Designing a nanobody against a DUF1801 domain-containing protein

The target is a DUF1801 domain-containing protein from Leucobacter tardus.

Target sequence: MPPASPAMFPSDTPVADVLERATGPRRPEVDALLDLFGEITHEPPVVWAGRIIGFGDVEYRYASGHGGRIPLLAFAPGAARHTIYLVSDFSEKWPELLSRLGPHRASTACLYVTRLSALDRDVLRELLERSLAETRAAAA

Starting nanobody, numbered sequentially along the chain: EVKLVESGGGLVQPGGSLRLSCAASGSTKPFINMGWYRQTPGKQRDLVADIWDGGDTRYGDSVKGRFTISRDNTKNTVYLQMNSLKPEDTAVYYCYGMLSLREEYWGQGTQVTVSS

This is the structural model for those sequences.
């Protein structure tokens, strides 16, 4: 059976096309997220999976020999909320940060935010920096 | 161990319909993305449709308006309603799921054949 193509792959899709998924007050907040993620990673934004704005591009490999590529940090604009992708189980790793962040919902690997303006920006930055550090360490 | 199991494939006449299902087992965590890719011999797997845990959907150009993806979050199950099937839709259809950006899973595939 030939190897499957990974679904998570960077593309030439214009970033501008994905930014339009955010509407109303969230649209200028996406510009703030672009600036913040770029500042933290020192990487340009690239579209992954048709909807994810990823910063950085690192290879990972499991002991089985299977692997793929992931961004160092990523988010997806949306009409109802922003989705920020973080290391798995981030809410169990850093509950004190999440308790200070402001309104959000956390899943296993996603942080959902209706409004960036309602968050503590310093807490968000620290959360992103911790997730970045773990992602870099796992790739090394 | 995480497994994705497809069902609902088969033989159908042009213009017909099929409903594919894919159930995930072996994970207590919800998937952030589930979807369907298809493959014909000698080609790469192409996106058919996917759905994210926020409800956003994506469709391949050749299936827009004919196929509908939906998901039951309570069961970690994704469905693909395929209407107005054409011979060009003949392929092996693979269920796909992501627990995180680096945790991807594929099903074994189910054959869909559209012919007279």

All structures and binding outcomes here are computed predictions, and none has been measured.

1. Problem: How does p.Pro30Phe + p.Arg102Leu, in CDR1 and CDR3, compare with the starting binder? Solution: It is superior by the score and becomes the baseline, the design on which further substitutions are made. Pro30 only grazes target Thr108, whereas Phe30 forms a backbone hydrogen bond to it. Leu102 keeps arginine's packing and backbone bond with target Tyr60, loses the contacts with target Tyr62 and Ile70, and meets target Thr135. Binder Leu99 and Glu104 also gain packing. Either substitution, or both, could account for the improvement.

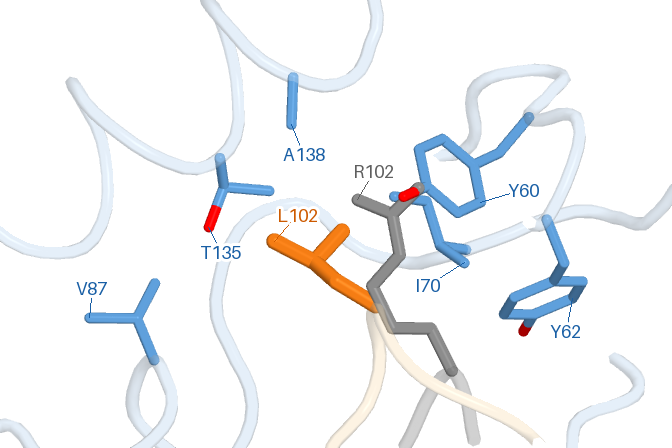
The p.Arg102Leu site, with the old side chain gray, the new one orange, and target residues including Tyr60, Ile70 and Thr135 blue. The close-ups each come from a single predicted structure, whose polar contacts are dashed; the description keeps to bonds found in a majority of the models.

2. Problem: What follows from p.Trp52Asp in CDR2? Solution: The variant is far inferior by the score, so the baseline stands. Tryptophan lies against target Ala7, Met8, Ala49, Arg51 and Ile52. Aspartate instead forms salt bridges with target Arg51 and Arg81, and the binder shifts, losing some CDR3 contacts. Charge pairing apparently cannot replace a broad aromatic surface on this largely nonpolar patch.

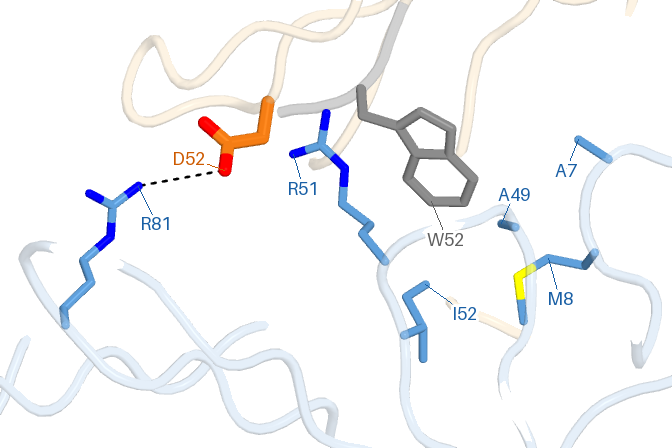
The p.Trp52Asp site with target Met8, Arg51, Ile52 and Arg81.

3. Problem: What is the effect of p.Phe30Pro + p.Leu102Ala? Solution: By the score, the pair is inferior, and it is dropped. Proline, which has no backbone NH to donate, loses the hydrogen bond to target Thr108. Alanine still touches target Tyr60, but loses the backbone bond to it and falls short of target Thr135. Both losses may matter, and this step does not separate them.

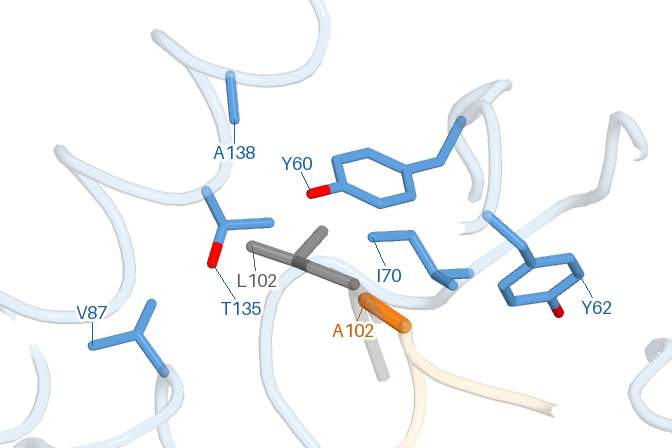
A close view of p.Leu102Ala with target Tyr60, Ile70 and Thr135.

4. Problem: How does the binder respond to p.Met98Ser in CDR3? Solution: The result is far inferior by the score, and Met98 stays. Methionine rests against target Met8, while the short, polar serine finds no lasting partner. Binder Leu102 also loses its backbone bond to target Tyr60 and its contact with target Thr135. This suggests that Met98 supports the loop's arrangement as well as supplying a hydrophobic contact.

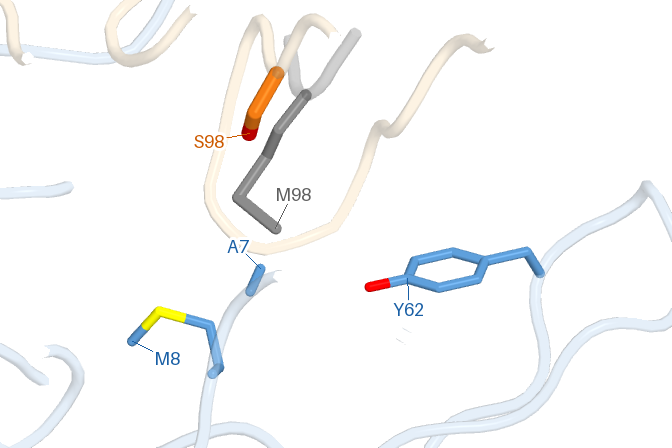
The p.Met98Ser site beside target Ala7, Met8 and Tyr62.

5. Problem: What does p.Ser100Tyr do in the same loop? Solution: It is far inferior by the score and is discarded. Like serine, tyrosine hydrogen-bonds to target Ser88, and it adds packing against target Tyr62, Ser88 and Ala109. However, the binder moves, and the backbone bonds from Phe30 to target Thr108 and from Leu102 to target Tyr60 disappear. The ring probably needs more room than the original placement allows.

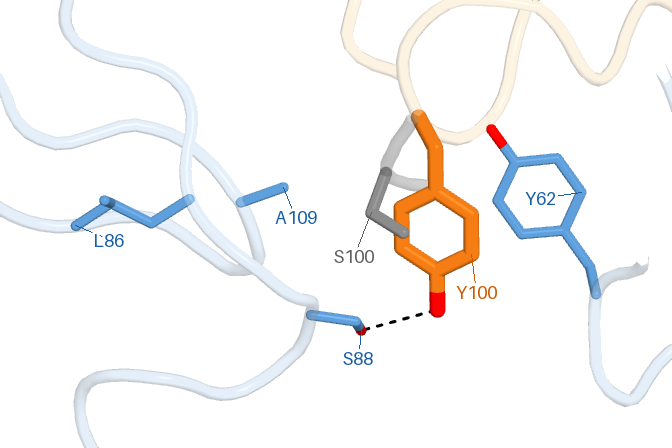
The p.Ser100Tyr site among target Tyr62, Ser88 and Ala109.

6. Problem: How does p.Arg58Lys in CDR2 fare? Solution: It is about level by the score, and the baseline keeps arginine. Arg58 only brushes target Pro6 and Ala7, and lysine is just as loosely associated with target Phe9. Exchanging one positive side chain for another seems to matter little at so marginal a contact.

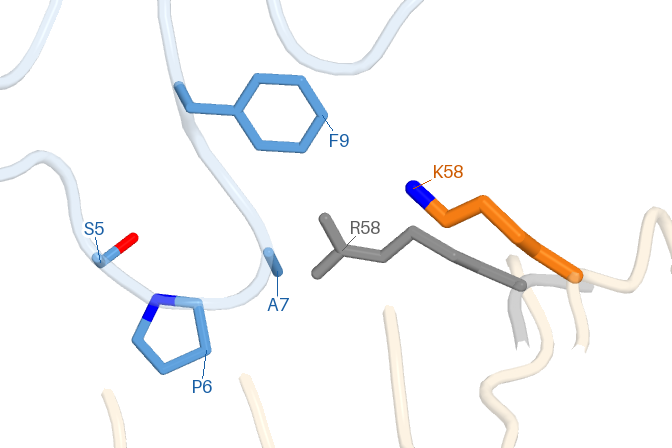
A close view of p.Arg58Lys with target Pro6, Ala7 and Phe9.

7. Problem: What comes of p.Arg58Asn + p.Leu102His? Solution: The combination proves inferior by the score and is set aside. Asn58 makes no consistent contact with the target. His102 lies against target Tyr60, Ile70 and Thr135, but lacks leucine's backbone bond to Tyr60. That missing bond is a plausible cause, although a cost from Asn58 cannot be excluded.

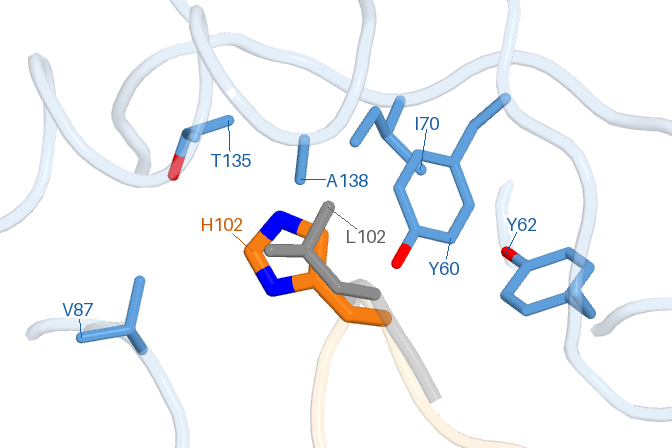
The p.Leu102His site with target Tyr60, Ile70 and Thr135.

8. Problem: What happens with p.Leu102Asn alone? Solution: This substitution is inferior by the score, so leucine remains. Asparagine touches target Tyr60 and Ile70, but gives up the backbone bond to Tyr60 and the packing against target Thr135. Binder Trp106 also parts from target His66. Since asparagine is roughly leucine's size but polar, the result suggests that hydrophobic character helps seat this position.

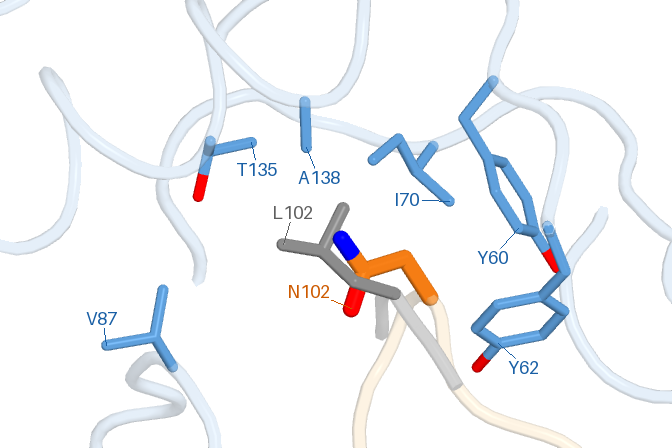
A close view of p.Leu102Asn near target Tyr60, Ile70 and Thr135.

9. Problem: Where does p.Ser100Arg leave the design? Solution: It is far inferior by the score, and Ser100 is retained. Arginine preserves the hydrogen bond to target Ser88 and leans on target Tyr62 and Ser88. As with tyrosine, the binder shifts and loses its backbone bonds to target Thr108 and Tyr60. Two chemically different large residues cause similar disruption, which points to size as the likely difficulty.

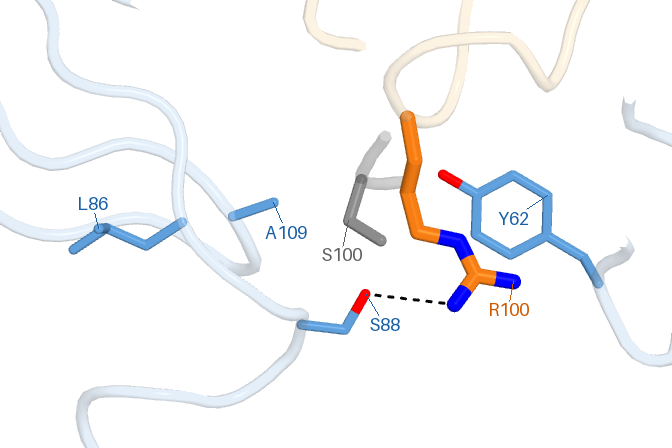
The p.Ser100Arg site beside target Tyr62 and Ser88.

10. Problem: What does p.Asn33Ser in CDR1 change? Solution: The score is essentially unchanged, and the baseline stays. Asparagine just reaches target Ala7, and serine has no persistent target contact. There appears to be little interaction here for a shorter side chain to lose.

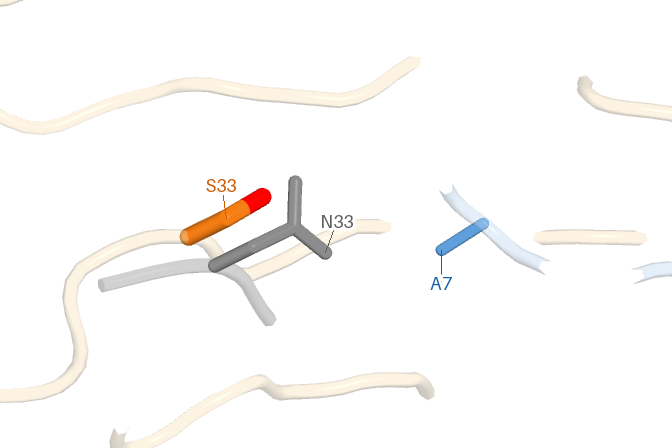
The p.Asn33Ser site with target Ala7.

11. Problem: How does p.Glu103His in CDR3 compare? Solution: The two designs are comparable by the score, and Glu103 is kept. Glutamate hydrogen-bonds to target Ser88, whereas histidine only skims target Tyr62 and Ser88. The bond seems to contribute little, perhaps because water can satisfy the same groups.

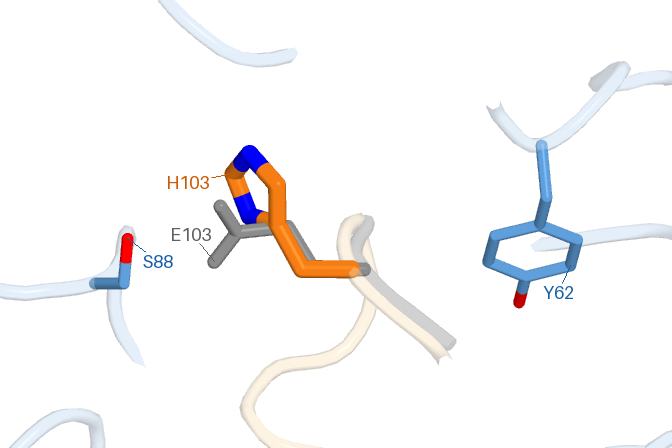
A close view of p.Glu103His with target Tyr62 and Ser88.

12. Problem: What results from p.Asn33Tyr? Solution: The variant is about even by the score and is not adopted. Tyrosine turns asparagine's glancing contact with target Ala7 into packing, but binder Tyr96 loses its own contact with that residue. One ring appears to take over from another with no net benefit.

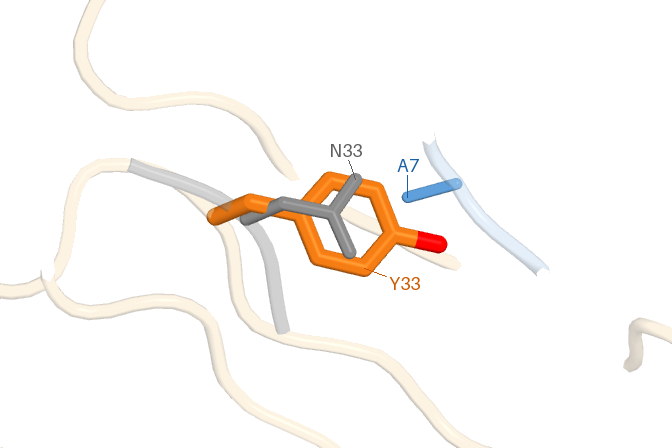
The p.Asn33Tyr site next to target Ala7.

13. Problem: What is the effect of p.Leu101Phe in CDR3? Solution: Phenylalanine is superior by the score and enters the baseline. It retains leucine's packing against target Met8, Pro71 and Tyr85 and the backbone bond to target Tyr62, while also reaching target Ile70 and Ala74. Binder Asp53 gains a hydrogen bond to target Tyr85. The larger ring probably fills a hydrophobic pocket that leucine leaves partly empty.

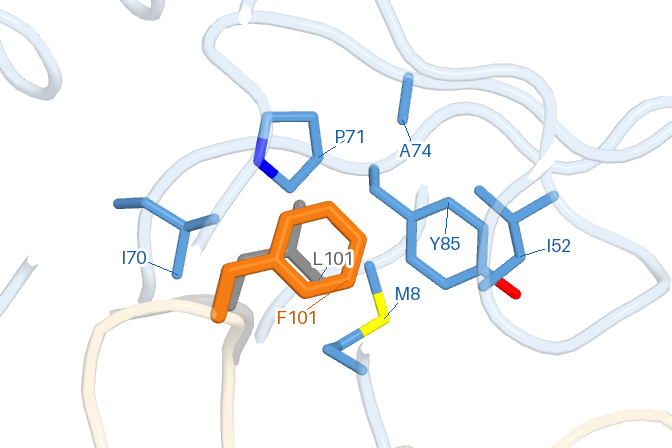
The p.Leu101Phe site among target Met8, Ile70, Pro71, Ala74 and Tyr85.

14. Problem: How does p.Asp56Gln in CDR2 fare? Solution: The design is superior by the score, and Gln56 is carried forward. Aspartate forms salt bridges with target Arg21 and Arg51, while neutral glutamine keeps only the packing against Arg51. Binder Arg58 gains contact with target Ser5, and binder Asp53 loses its bond to target Tyr85. These contacts do not readily explain the gain, but they show that a modelled salt bridge can be dispensable.

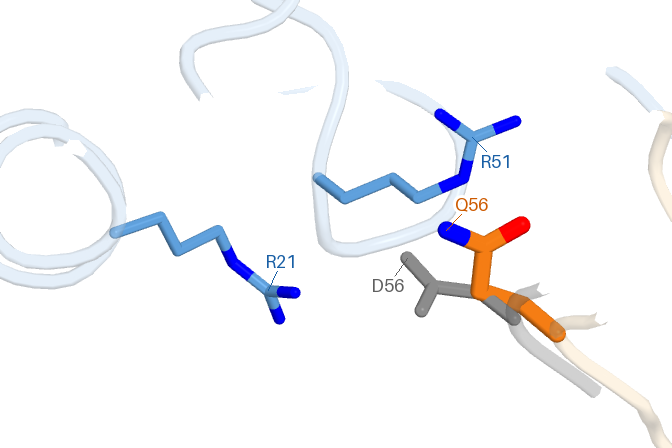
A close view of p.Asp56Gln with target Arg21 and Arg51.

15. Problem: What follows from p.Phe30Pro + p.Phe101Leu? Solution: By the score, this pair is far inferior, and both phenylalanines stay. Position 30 loses its packing against target Ser107 and its backbone bond to target Thr108. Position 101 no longer reaches target Ile70 or Ala74, and binder Asp53 loses a salt bridge with target Arg51. Step 13 suggests that Leu101 bears some of the cost, while proline's share is not isolated.

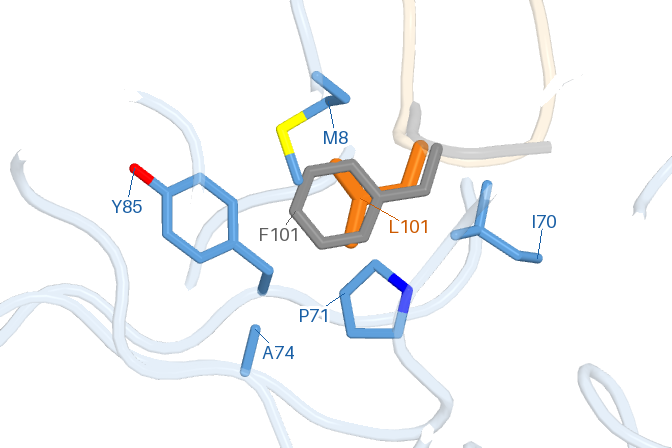
The p.Phe101Leu site with target Ile70, Pro71, Ala74 and Tyr85.

16. Problem: What happens with p.Phe101Leu + p.Glu103Met? Solution: The outcome is inferior by the score, leaving the baseline in place. Leucine again gives up target Ile70 and Ala74, and methionine trades the hydrogen bond to target Ser88 for faint contacts. Because that bond is expendable in step 11, the less completely filled pocket is the likelier cause, though methionine is not tested alone.

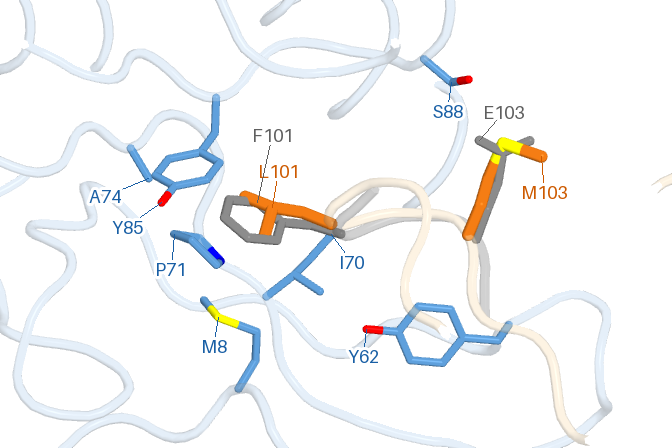
The p.Phe101Leu + p.Glu103Met sites with target Tyr62, Ile70, Ala74 and Ser88.

17. Problem: How does p.Ile32Trp + p.Leu102Ile, in CDR1 and CDR3, compare? Solution: It comes out inferior by the score and is not kept. Trp32 preserves isoleucine's contact with target Tyr85, adds target Ala109 and Cys110, and hydrogen-bonds to the Ala109 backbone. Ile102 holds on to target Tyr60 and Ala138 but loses target Thr135. The cost could lie in tryptophan's bulk or isoleucine's different branching.

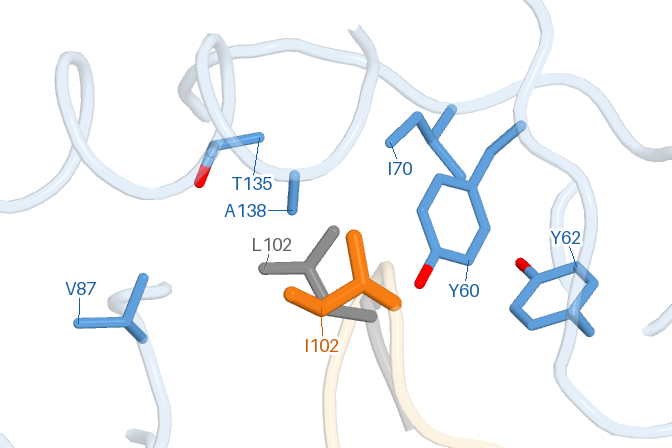
A close view of p.Leu102Ile with target Tyr60, Thr135 and Ala138.

18. Problem: What does p.Ile32Met do? Solution: It roughly matches the baseline by the score, so Ile32 remains. Methionine keeps the packing against target Tyr85 and adds target Cys110, while binder Asp53 loses its salt bridge with target Arg51. These changes may offset one another, or both may be minor.

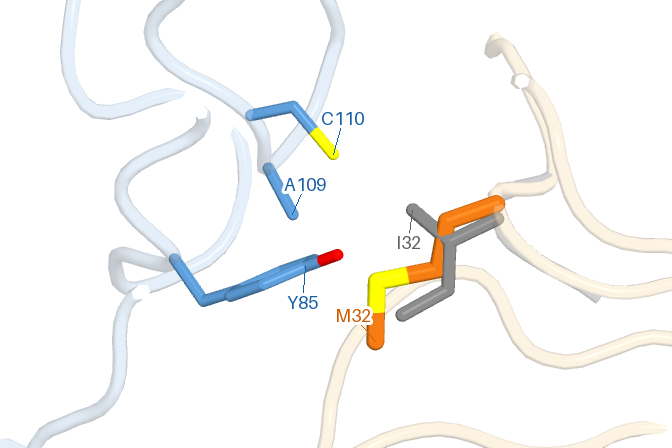
The p.Ile32Met site beside target Tyr85, Ala109 and Cys110.

The best design overall carries p.Pro30Phe + p.Asp56Gln + p.Leu101Phe + p.Arg102Leu, from steps 1, 13 and 14. It is far superior to the starting nanobody by the score, and its interface is predicted with confidence.

Final sequence: EVKLVESGGGLVQPGGSLRLSCAASGSTKFFINMGWYRQTPGKQRDLVADIWDGGQTRYGDSVKGRFTISRDNTKNTVYLQMNSLKPEDTAVYYCYGMLSFLEEYWGQGTQVTVSS

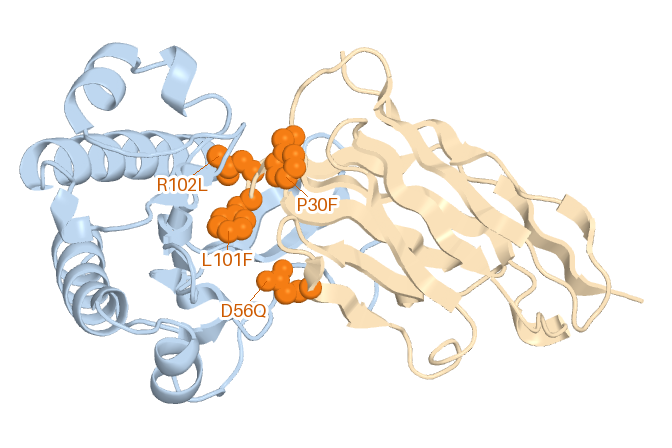
The whole final complex, with the target pale blue, the binder pale orange, and side chains that differ from the start as orange spheres.

For this target, the predictions favor an interface carried by hydrophobic side chains in CDR2 and CDR3. Binder Trp52, Met98 and Phe101 all meet target Met8, with a broad aromatic preferred at 52, a long nonpolar chain at 98, and a ring that reaches target Ile70 and Ala74 at 101. Leucine is favored at binder position 102, against target Tyr60, Thr135 and Ala138. Backbone hydrogen bonds from binder Phe30, Phe101 and Leu102 to target Thr108, Tyr62 and Tyr60, respectively, appear worth preserving, although Phe30 is never tested alone.

The predictions also favor keeping the small serine at binder position 100 and choosing glutamine over aspartate at 56. They are largely indifferent to the single substitutions tried at 32, 33, 58 and 103. They disfavor aspartate at 52, serine at 98, a polar residue such as asparagine at 102, and bulky residues at 100, where added contacts come with a displaced binder.